# Mutating a nanobody against an archaeal phosphoribosyltransferase domain-containing protein

Our target is a phosphoribosyltransferase domain-containing protein from Archaea: MRSLEELSKKALELKDKGMSTYEIADELKVQADTVVWLLLHKKDAGQKPKDAYDVYVNWNPIGSSVRRLTLVGRAMADTVREAVESGSMEEPEVVAGIEGGAMALGLIVARSLGKPMASVRPQRLGEKKVAGAINPSFSHVEGKKVLIVDTILRMGETIRAAIETLEAVKAKPVGVTVLANKSGKESIEGIPLRSLVELLPVATQ

Our starting binder is this nanobody, numbered sequentially along the chain: QVQLVESGGALVQPGGSLRLSCAASGFTISNVLVRWYRQAPGKEREWVAGMVGKAGTTSYEDSVKGRFTISRDDARNTVYLQMNSLKPEDTAVYYCNVNVDELYWGQGTQVTVSS

Predicted structure:
């Protein structure tokens, strides 16, 4: 996405596939108000409020390169390794990627840590509740300590749903690693969180 | 057999303090993530605080950070939640929770903050 016009087209595409505003916001890792703006092609009197902003994280330069995915996934695994060595995170036995865009990074993290890989589809929140699932084509998680891998963490709802899905099948979520953290949080429901970058809003005036 | 028993809930005025206890049996409290949740009438259960690992690393939900403190007495196999500067929005049933071989919940203890 190189422009707001292209981002707006993407939001419309997702809407046409039947996604709600909330689901689109979670997919793009932006606020719901941003999605409303994108879908309506309006910008509050030509621009956003001065004290409110949102950031779309374009990680395509990583995701479009297997080499860069490998380097980045190794760096993410290293944040986990450090947390385990320091005693701030329990050692995972299985690495679970959030189904979708996080699976590629999940694979690299799993390989770097020498662990089997699982796939988690978290339950969907919003107007219609959809039950979460563990993909049976990947490793089982029952009774196992699980590391969750995702790409961009905004408010943590996807991770929270993944935790619920894992706990419902008697797995033990012990850590989370993400590429970028927009949430300002150090944990999700007490489970340690690690990231390569943090995106923090800073007031300039 | 894993059991969790919460206690310490009471009626208290705004600005007051309470300490909740979660007494554990059937497992060693320092080996697992222990979490406090709360549920207000008509609302979903929400996470409040957690303590994990032998290091005892703590974490808190933003609205309680600085007011609530989770602690652990390994000799008594008990986790505490010290709640200070209580507000009416803290009114809820408080539950402790662990994942040993599956999720276990206590029966809950009622905290009511009212003038």
């Amino acid at each position: 996405m190189r422009s707001l016009e292209e981002l707006s087209k993407k939001a419309l595409e997702l809407k046409d596939k039947g996604m709600s505003t909330y689901e689109i916001a979670d997919e793009l890792k932006v606020q719901a108000d941003t999605v409303v703006w994108l879908l309506l092609h309006k910008k509050d009197a030509g621009q956003k409020p001065k004290d409110a902003y949102d950031v779309y994280v374009n990680w395509n330069p990583i995701g479009s390169s297997v080499r860069r995915l490998t380097l980045v996934g190794r760096a993410m695994a290293d944040t986990v390794r450090e947390a385990v060595e320091s005693g701030s995170m329990e050692e995972p036995e299985v690495v679970a990627g959030i189904e979708g865009g996080a699976m590629a990074l999940g694979l690299i993290v799993a390989r770097s840590l020498g662990k089997p890989m699982a796939s988690v589809r978290p339950q969907r929140l919003g107007e219609k509740k959809v039950a979460g699932a563990i993909n049976p084509s990947f490793s089982h998680v029952e009774g196992k300590k699980v590391l969750i891998v995702d790409t961009i963490l905004r408010m943590g709802e996807t991770i929270r749903a993944a935790i619920e899905t894992l706990e419902a099948v008697k797995a033990k979520p012990v850590g989370v690693t993400v590429l970028a953290n927009k949430s300002g949080k150090e944990s999700i429901e007490g489970i340690p969180l690690r990231s390569l970058v943090e995106l923090l809003p800073v007031a300039t005036q | 057999q894993v059991q969790l028993v919460e206690s310490g809930g009471a009626l208290v005025q705004p600005g007051g303090s309470l300490r909740l206890s979660c007494a554990a049996s059937g497992f060693t409290i320092s080996n697992v993530l222990v979490r406090w949740y709360r549920q207000a009438p008509g609302k979903e259960r929400e996470w409040v605080a957690g303590m994990v690992g032998k290091a005892g690393t703590t974490s808190y939900e933003d609205s309680v950070k600085g007011r609530f403190t989770i602690s652990r007495d390994d000799a008594r196999n008990t986790v505490y939640l010290q709640m200070n500067s209580l507000k009416p929005e803290d009114t809820a049933v408080y539950y402790c929770n662990v994942n040993v071989d599956e999720l276990y919940w206590g029966q809950g203890t009622q905290v009511t903050v009212s003038s």

Every structure and outcome here is a computational prediction, and none comes from an experiment.

## Leucine in place of Ala55

We begin in the binder's CDR2, with leucine in place of Ala55, and predicted binding is essentially unchanged. Alanine only grazes the target's Gly87, and leucine merely extends that light touch to Ser86. The larger hydrophobic side chain seems to find nowhere to bury itself, so the starting design remains our parent sequence.

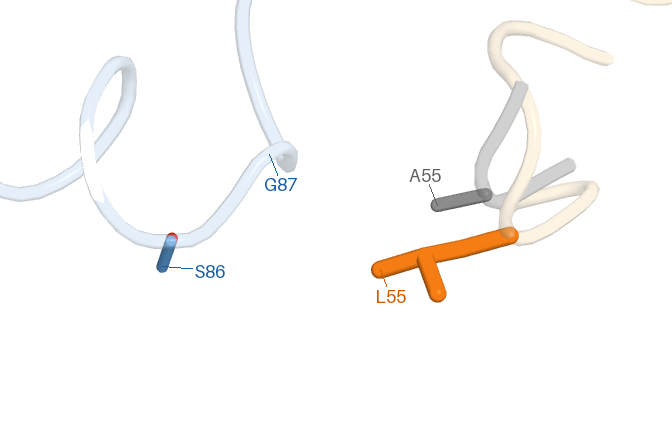
Leucine in place of Ala55, with the old side chain gray, the new one orange, and the target's Ser86 and Gly87 blue. Here and below, any dashes link polar atoms that lie close in one sampled model; the text follows the consensus of the predictions, so the two can differ.

## Methionine in place of Leu33, arginine in place of Ser59

This variant puts methionine in place of Leu33 in CDR1 and arginine in place of Ser59 in CDR2. Predicted affinity decreases sharply. In the parent sequence, Leu33 rests against the target's Gly190 and Ile191, while Ser59 hydrogen-bonds to the target's Ser187. The variant cannot be placed reliably on the target. Either longer side chain might disturb the fit along this loop, and we keep neither.

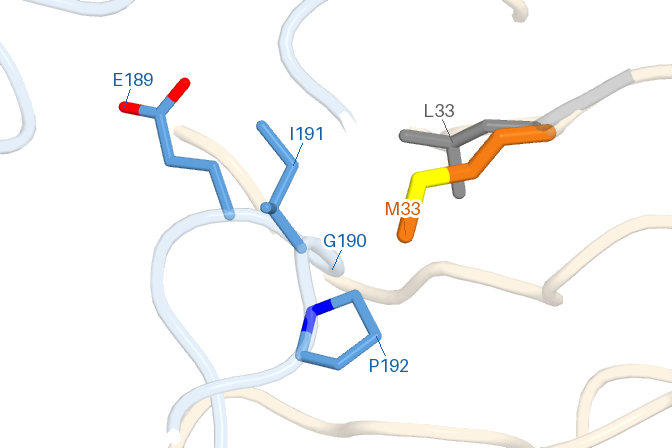
Methionine in place of Leu33, overlaid on the parent pose beside target residues Glu189 to Pro192.

## Isoleucine in place of Val52, valine in place of Ser59

Now take isoleucine in place of Val52 and valine in place of Ser59, both in CDR2. This is a far poorer predicted binder, and we set it aside. Val52 normally leans on Pro192 in a target strand, where isoleucine might be crowded. Valine at 59 lacks the hydroxyl that serine offers the target's Ser187. With no trustworthy model of the complex, both explanations remain guesses.

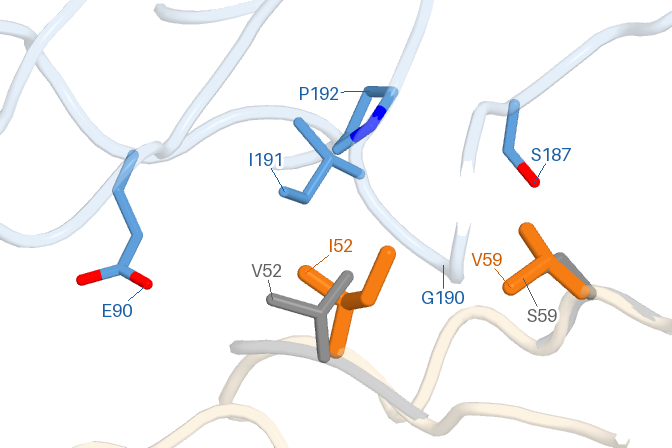
Isoleucine in place of Val52 and valine in place of Ser59, overlaid on the parent pose near the target's Ser187, Gly190 and Pro192.

## Serine in place of Asp101

Moving to CDR3, we put serine in place of Asp101, and predicted binding is improved. Both residues only brush the target's Lys170, so the contacts don't explain the gain. Perhaps a carboxylate at the edge of the interface loses some surrounding water without earning a salt bridge in return. This variant becomes the parent sequence.

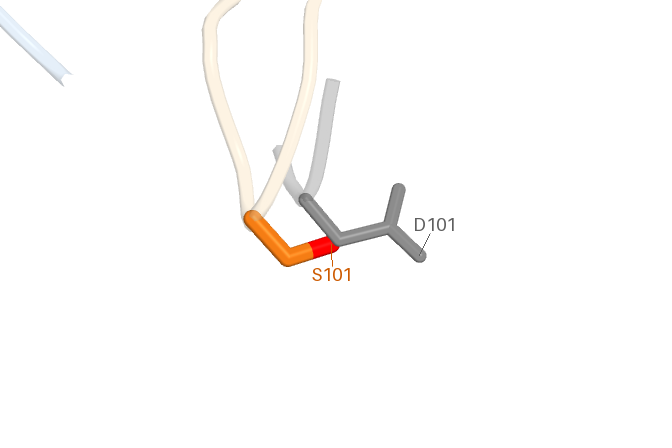
Serine in place of Asp101, with no target residue near enough to show.

## Tyrosine in place of Val32

With tyrosine in place of Val32 in CDR1, predicted binding is weaker. Valine lightly touches the target's Glu90 and Lys172, whereas tyrosine keeps only the touch on Lys172. Elsewhere, the binder's Arg35 gains a hydrogen bond to the backbone of the target's Glu189, and the binder's Tyr37 packs against that glutamate. So added contacts need not mean a better design. The ring may be awkwardly large here, and we keep valine.

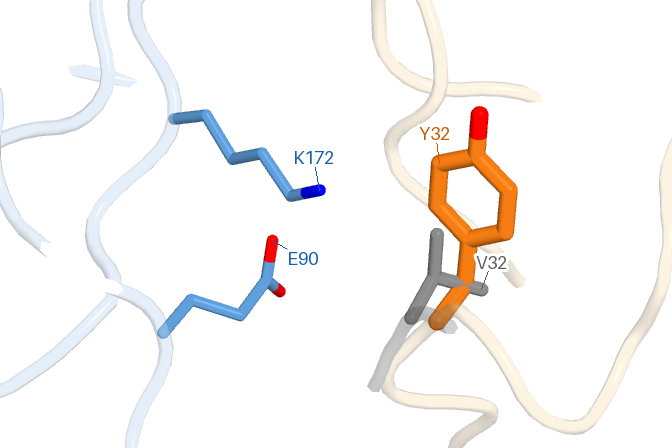
Tyrosine in place of Val32, with the target's Glu90 and Lys172.

## Serine in place of Asn31

Next door, serine in place of Asn31 leaves predicted affinity about where it was. Either small polar residue just skims the target's Glu90, which suggests that little depends on this contact. The parent sequence stays as it is.

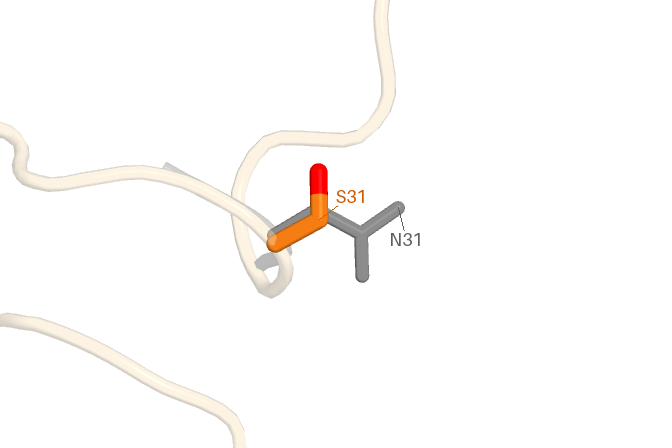
Serine in place of Asn31, with no target residue close enough to appear.

## Tyrosine in place of Ser59

What about tyrosine in place of Ser59? Predicted binding is about the same. The hydrogen bond to the target's Ser187 gives way to packing across Glu186, Ser187, Gly190 and Pro192. Meanwhile, the binder's framework Asp62 loses its salt bridge to the target's Lys185. There is room for a ring, then, and its packing may offset the lost polar contacts. We don't carry it forward.

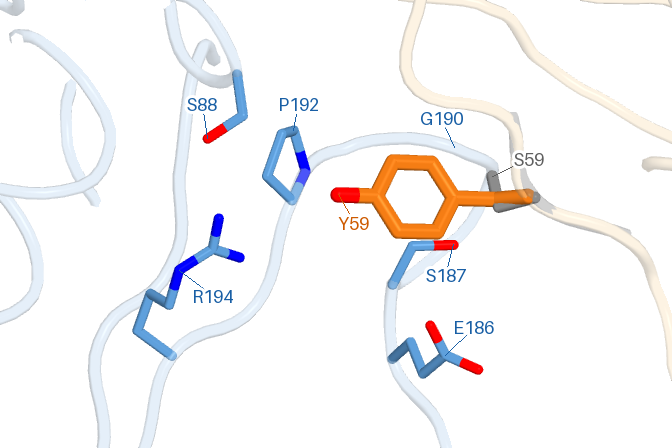
Tyrosine in place of Ser59, among target residues including Glu186, Ser187, Gly190 and Pro192.

## Tyrosine in place of Val32, leucine in place of Ala55

Here we combine tyrosine in place of Val32 with leucine in place of Ala55, and predicted binding is reduced. Position 55 stays in glancing contact with the target's Ser86 and Gly87. Tyrosine again loses touch with the target's Glu90, and the backbone of the binder's Asn99 loses a hydrogen bond to the target's Lys172. Given how each mutation behaves alone, tyrosine is the likelier cause. Neither is kept.

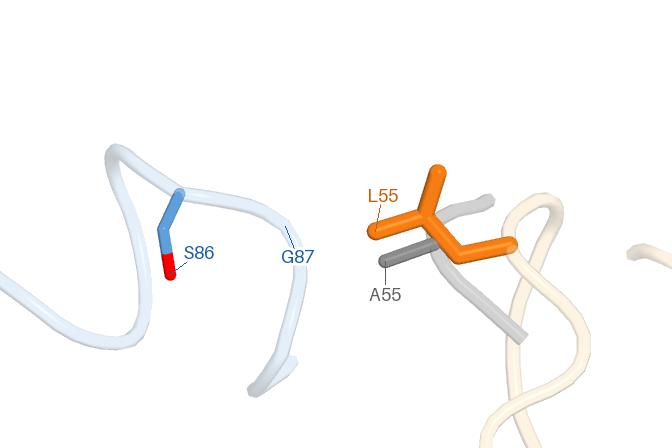
Leucine in place of Ala55, next to the target's Ser86 and Gly87.

## Arginine in place of Leu33, aspartate in place of Asn99

This variant has arginine in place of Leu33 and, in CDR3, aspartate in place of Asn99. Predicted binding is much weaker, and no convincing complex emerges. Asn99 ordinarily hydrogen-bonds to the backbone of the target's Ala171 and lies against Lys172. Aspartate lacks the amide's hydrogen-bond donor, while arginine brings a charge to the spot where leucine meets the target's nonpolar Ile191. Either could be responsible, and we drop both.

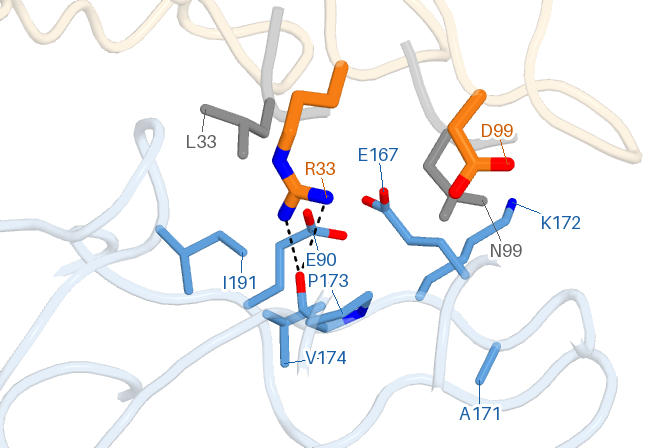
Arginine in place of Leu33 and aspartate in place of Asn99, with target residues including Glu90, Ala171, Lys172 and Ile191.

## Glycine in place of Ser101

With glycine in place of Ser101, predicted binding is effectively unchanged. The faint contact with the target's Lys170 persists, though the binder's Asp62 loses its salt bridge. The serine hydroxyl thus looks dispensable, and the earlier gain probably comes from removing aspartate. Serine stays in the parent sequence.

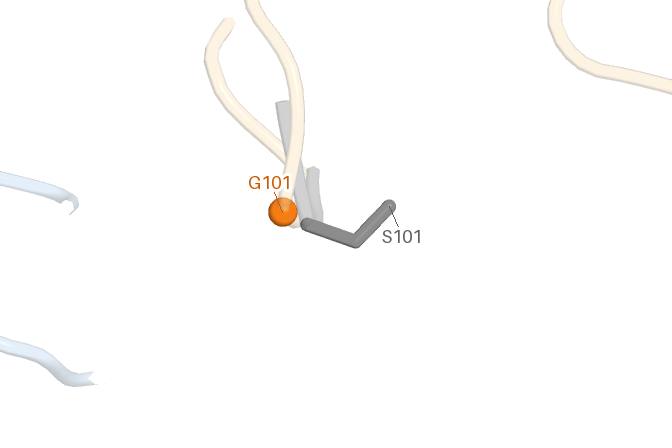
Glycine in place of Ser101, with no target residue within drawing range.

## Aspartate in place of Asn31, proline in place of Arg35

Back in CDR1, we put aspartate in place of Asn31 and proline in place of Arg35. Predicted affinity decreases steeply, and the binder's position becomes uncertain. Asn31 hardly reaches the target's Glu90, but Arg35 forms a salt bridge with Glu167 on a target helix. Proline removes that charge and may distort the backbone, while aspartate could repel Glu90. We can't separate these effects, and the pair is discarded.

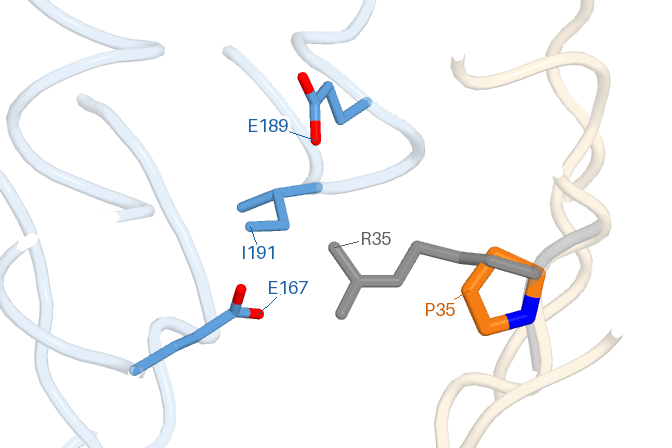
Proline in place of Arg35, overlaid on the parent pose with the target's Glu167, Glu189 and Ile191.

## Serine in place of Leu33

Serine in place of Leu33, on its own, makes a much poorer predicted binder. Serine finds a hydrogen bond to the target's Glu90, and the binder's Ala55 settles against the target's Gly87, but leucine's packing on Gly190 and Ile191 is gone. Apparently a polar contact cannot replace that hydrophobic fit. This is consistent with both paired variants that replace Leu33, and leucine stays.

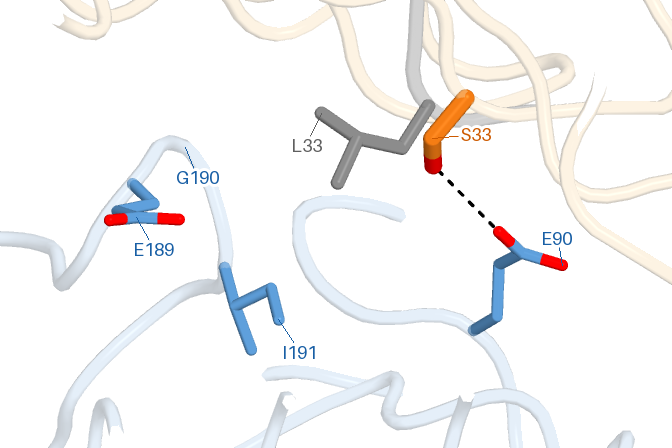
Serine in place of Leu33, with the target's Glu90, Glu189, Gly190 and Ile191.

## Asparagine in place of Arg35

When we put asparagine in place of Arg35, predicted binding is greatly reduced, and there is no dependable bound arrangement. Asparagine is short and neutral, so it cannot reproduce the salt bridge to the target's Glu167. This single mutation shows that losing arginine is enough to undo the modelled complex, probably because its charge and reach both matter. We keep Arg35.

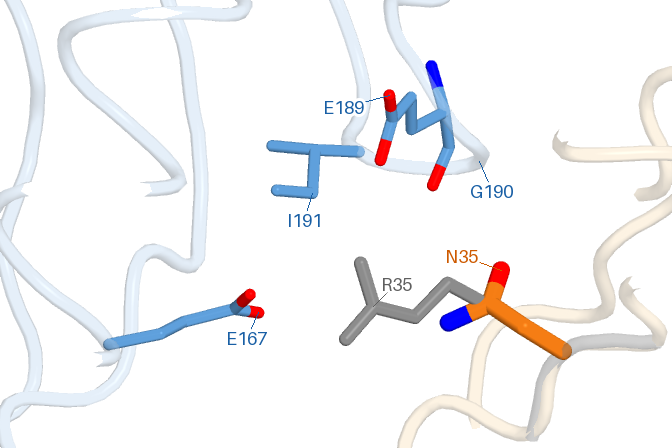
Asparagine in place of Arg35, overlaid on the parent pose near the target's Glu167 and Glu189 to Ile191.

## Threonine in place of Gly53

In CDR2, threonine in place of Gly53 leaves predicted binding much as it was. Glycine's slight contact with the target's Gly87 disappears, and threonine finds no lasting partner. Its neighbours do gain packing: Val52 against the target's Ser88, and Ala55 against Gly87 and Ser88. The loop seems to adjust without net benefit, so glycine stays.

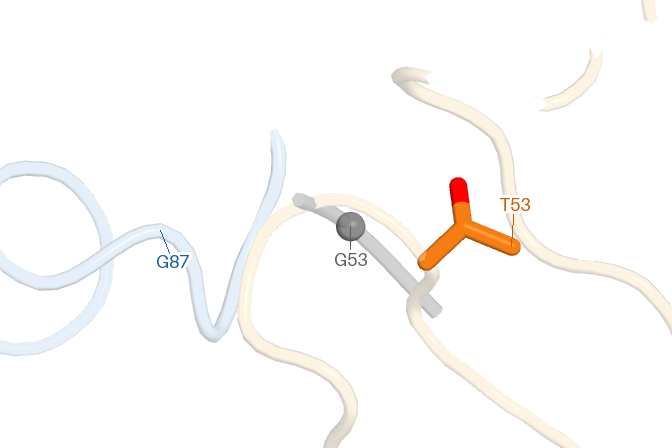
Threonine in place of Gly53, beside the target's Gly87.

## Threonine in place of Lys54

One residue along, with threonine in place of Lys54, predicted affinity holds roughly steady. A passing contact with the target's Gly87 becomes a hydrogen bond between backbones, and the binder's Ala55 packs against that glycine too. However, the binder's Asp62 loses its salt bridge to the target's Lys185. These changes may cancel, or each may count for little. We retain lysine.

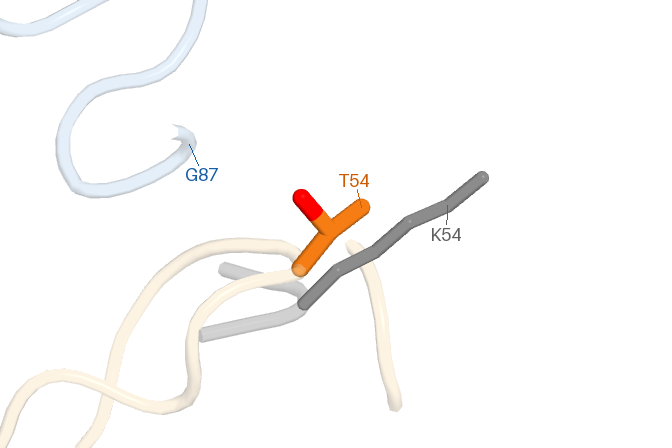
Threonine in place of Lys54, beside the target's Gly87.

## Histidine in place of Ser59, alanine in place of Ser101

Now we pair histidine in place of Ser59 with alanine in place of Ser101. Predicted binding is stronger. Histidine trades serine's hydrogen bond for packing against the target's Glu186, Ser187 and Gly190. The binder's Ala55 and Thr57 also come to rest on the target's Gly87 and Ser88, respectively. Ala101, like serine, scarcely meets the target's Lys170. A compact ring may suit the target loop, but neither mutation is tested alone, so the credit belongs to the pair. We carry both forward.

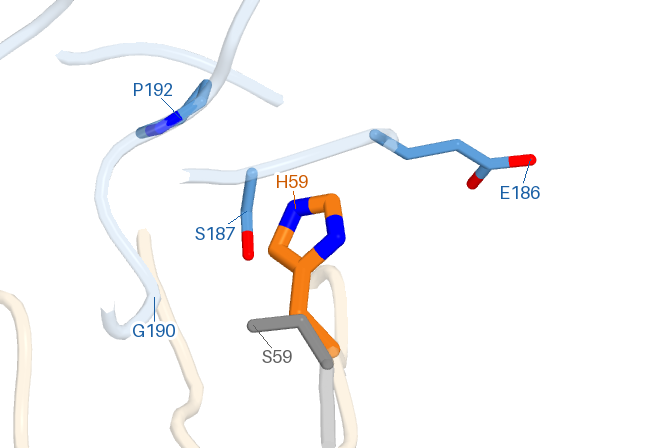
Histidine in place of Ser59, with the target's Glu186, Ser187, Gly190 and Pro192.

## The design with histidine in place of Ser59 and alanine in place of Asp101

That variant is our best overall, a far better predicted binder than the starting nanobody, with a confidently modelled interface. Here is its sequence: QVQLVESGGALVQPGGSLRLSCAASGFTISNVLVRWYRQAPGKEREWVAGMVGKAGTTHYEDSVKGRFTISRDDARNTVYLQMNSLKPEDTAVYYCNVNVAELYWGQGTQVTVSS

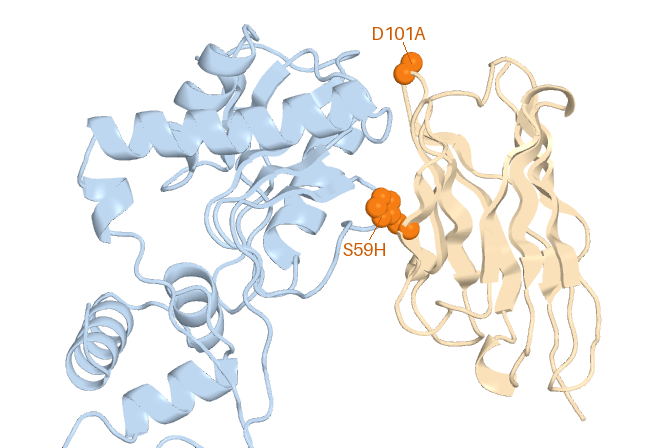
The whole final complex, with the target pale blue, the binder pale orange, and the changed side chains, His59 and Ala101, as orange spheres.

So what does this target want from a binder? Most clearly, the predictions favor a hydrophobic leucine at 33, against the target's Gly190 and Ile191, and a long, positive arginine at 35, paired with the target's Glu167.

Around them, the binder's framework Tyr37 and Trp47 meet the target's Glu189, and Val52 rests on the target's Pro192. In CDR3, Asn99 hydrogen-bonds to the target's backbone at Ala171, Glu102 pairs with the target's Lys170, and Leu103 lies against its Glu167. These look worth preserving, though no single mutation tests them.

The predictions also favor a small, uncharged residue at binder position 101. Position 59 accepts serine or a ring, with histidine doing best when accompanied by Ala101. Binder positions 31, 53, 54 and 55 tolerate the single mutations tried, and the Asp62 salt bridge appears optional.

What the predictions warn against is aspartate at 101, a bulky tyrosine at 32 and, above all, giving up the binder's hydrophobic packing at 33 or its salt bridge at 35.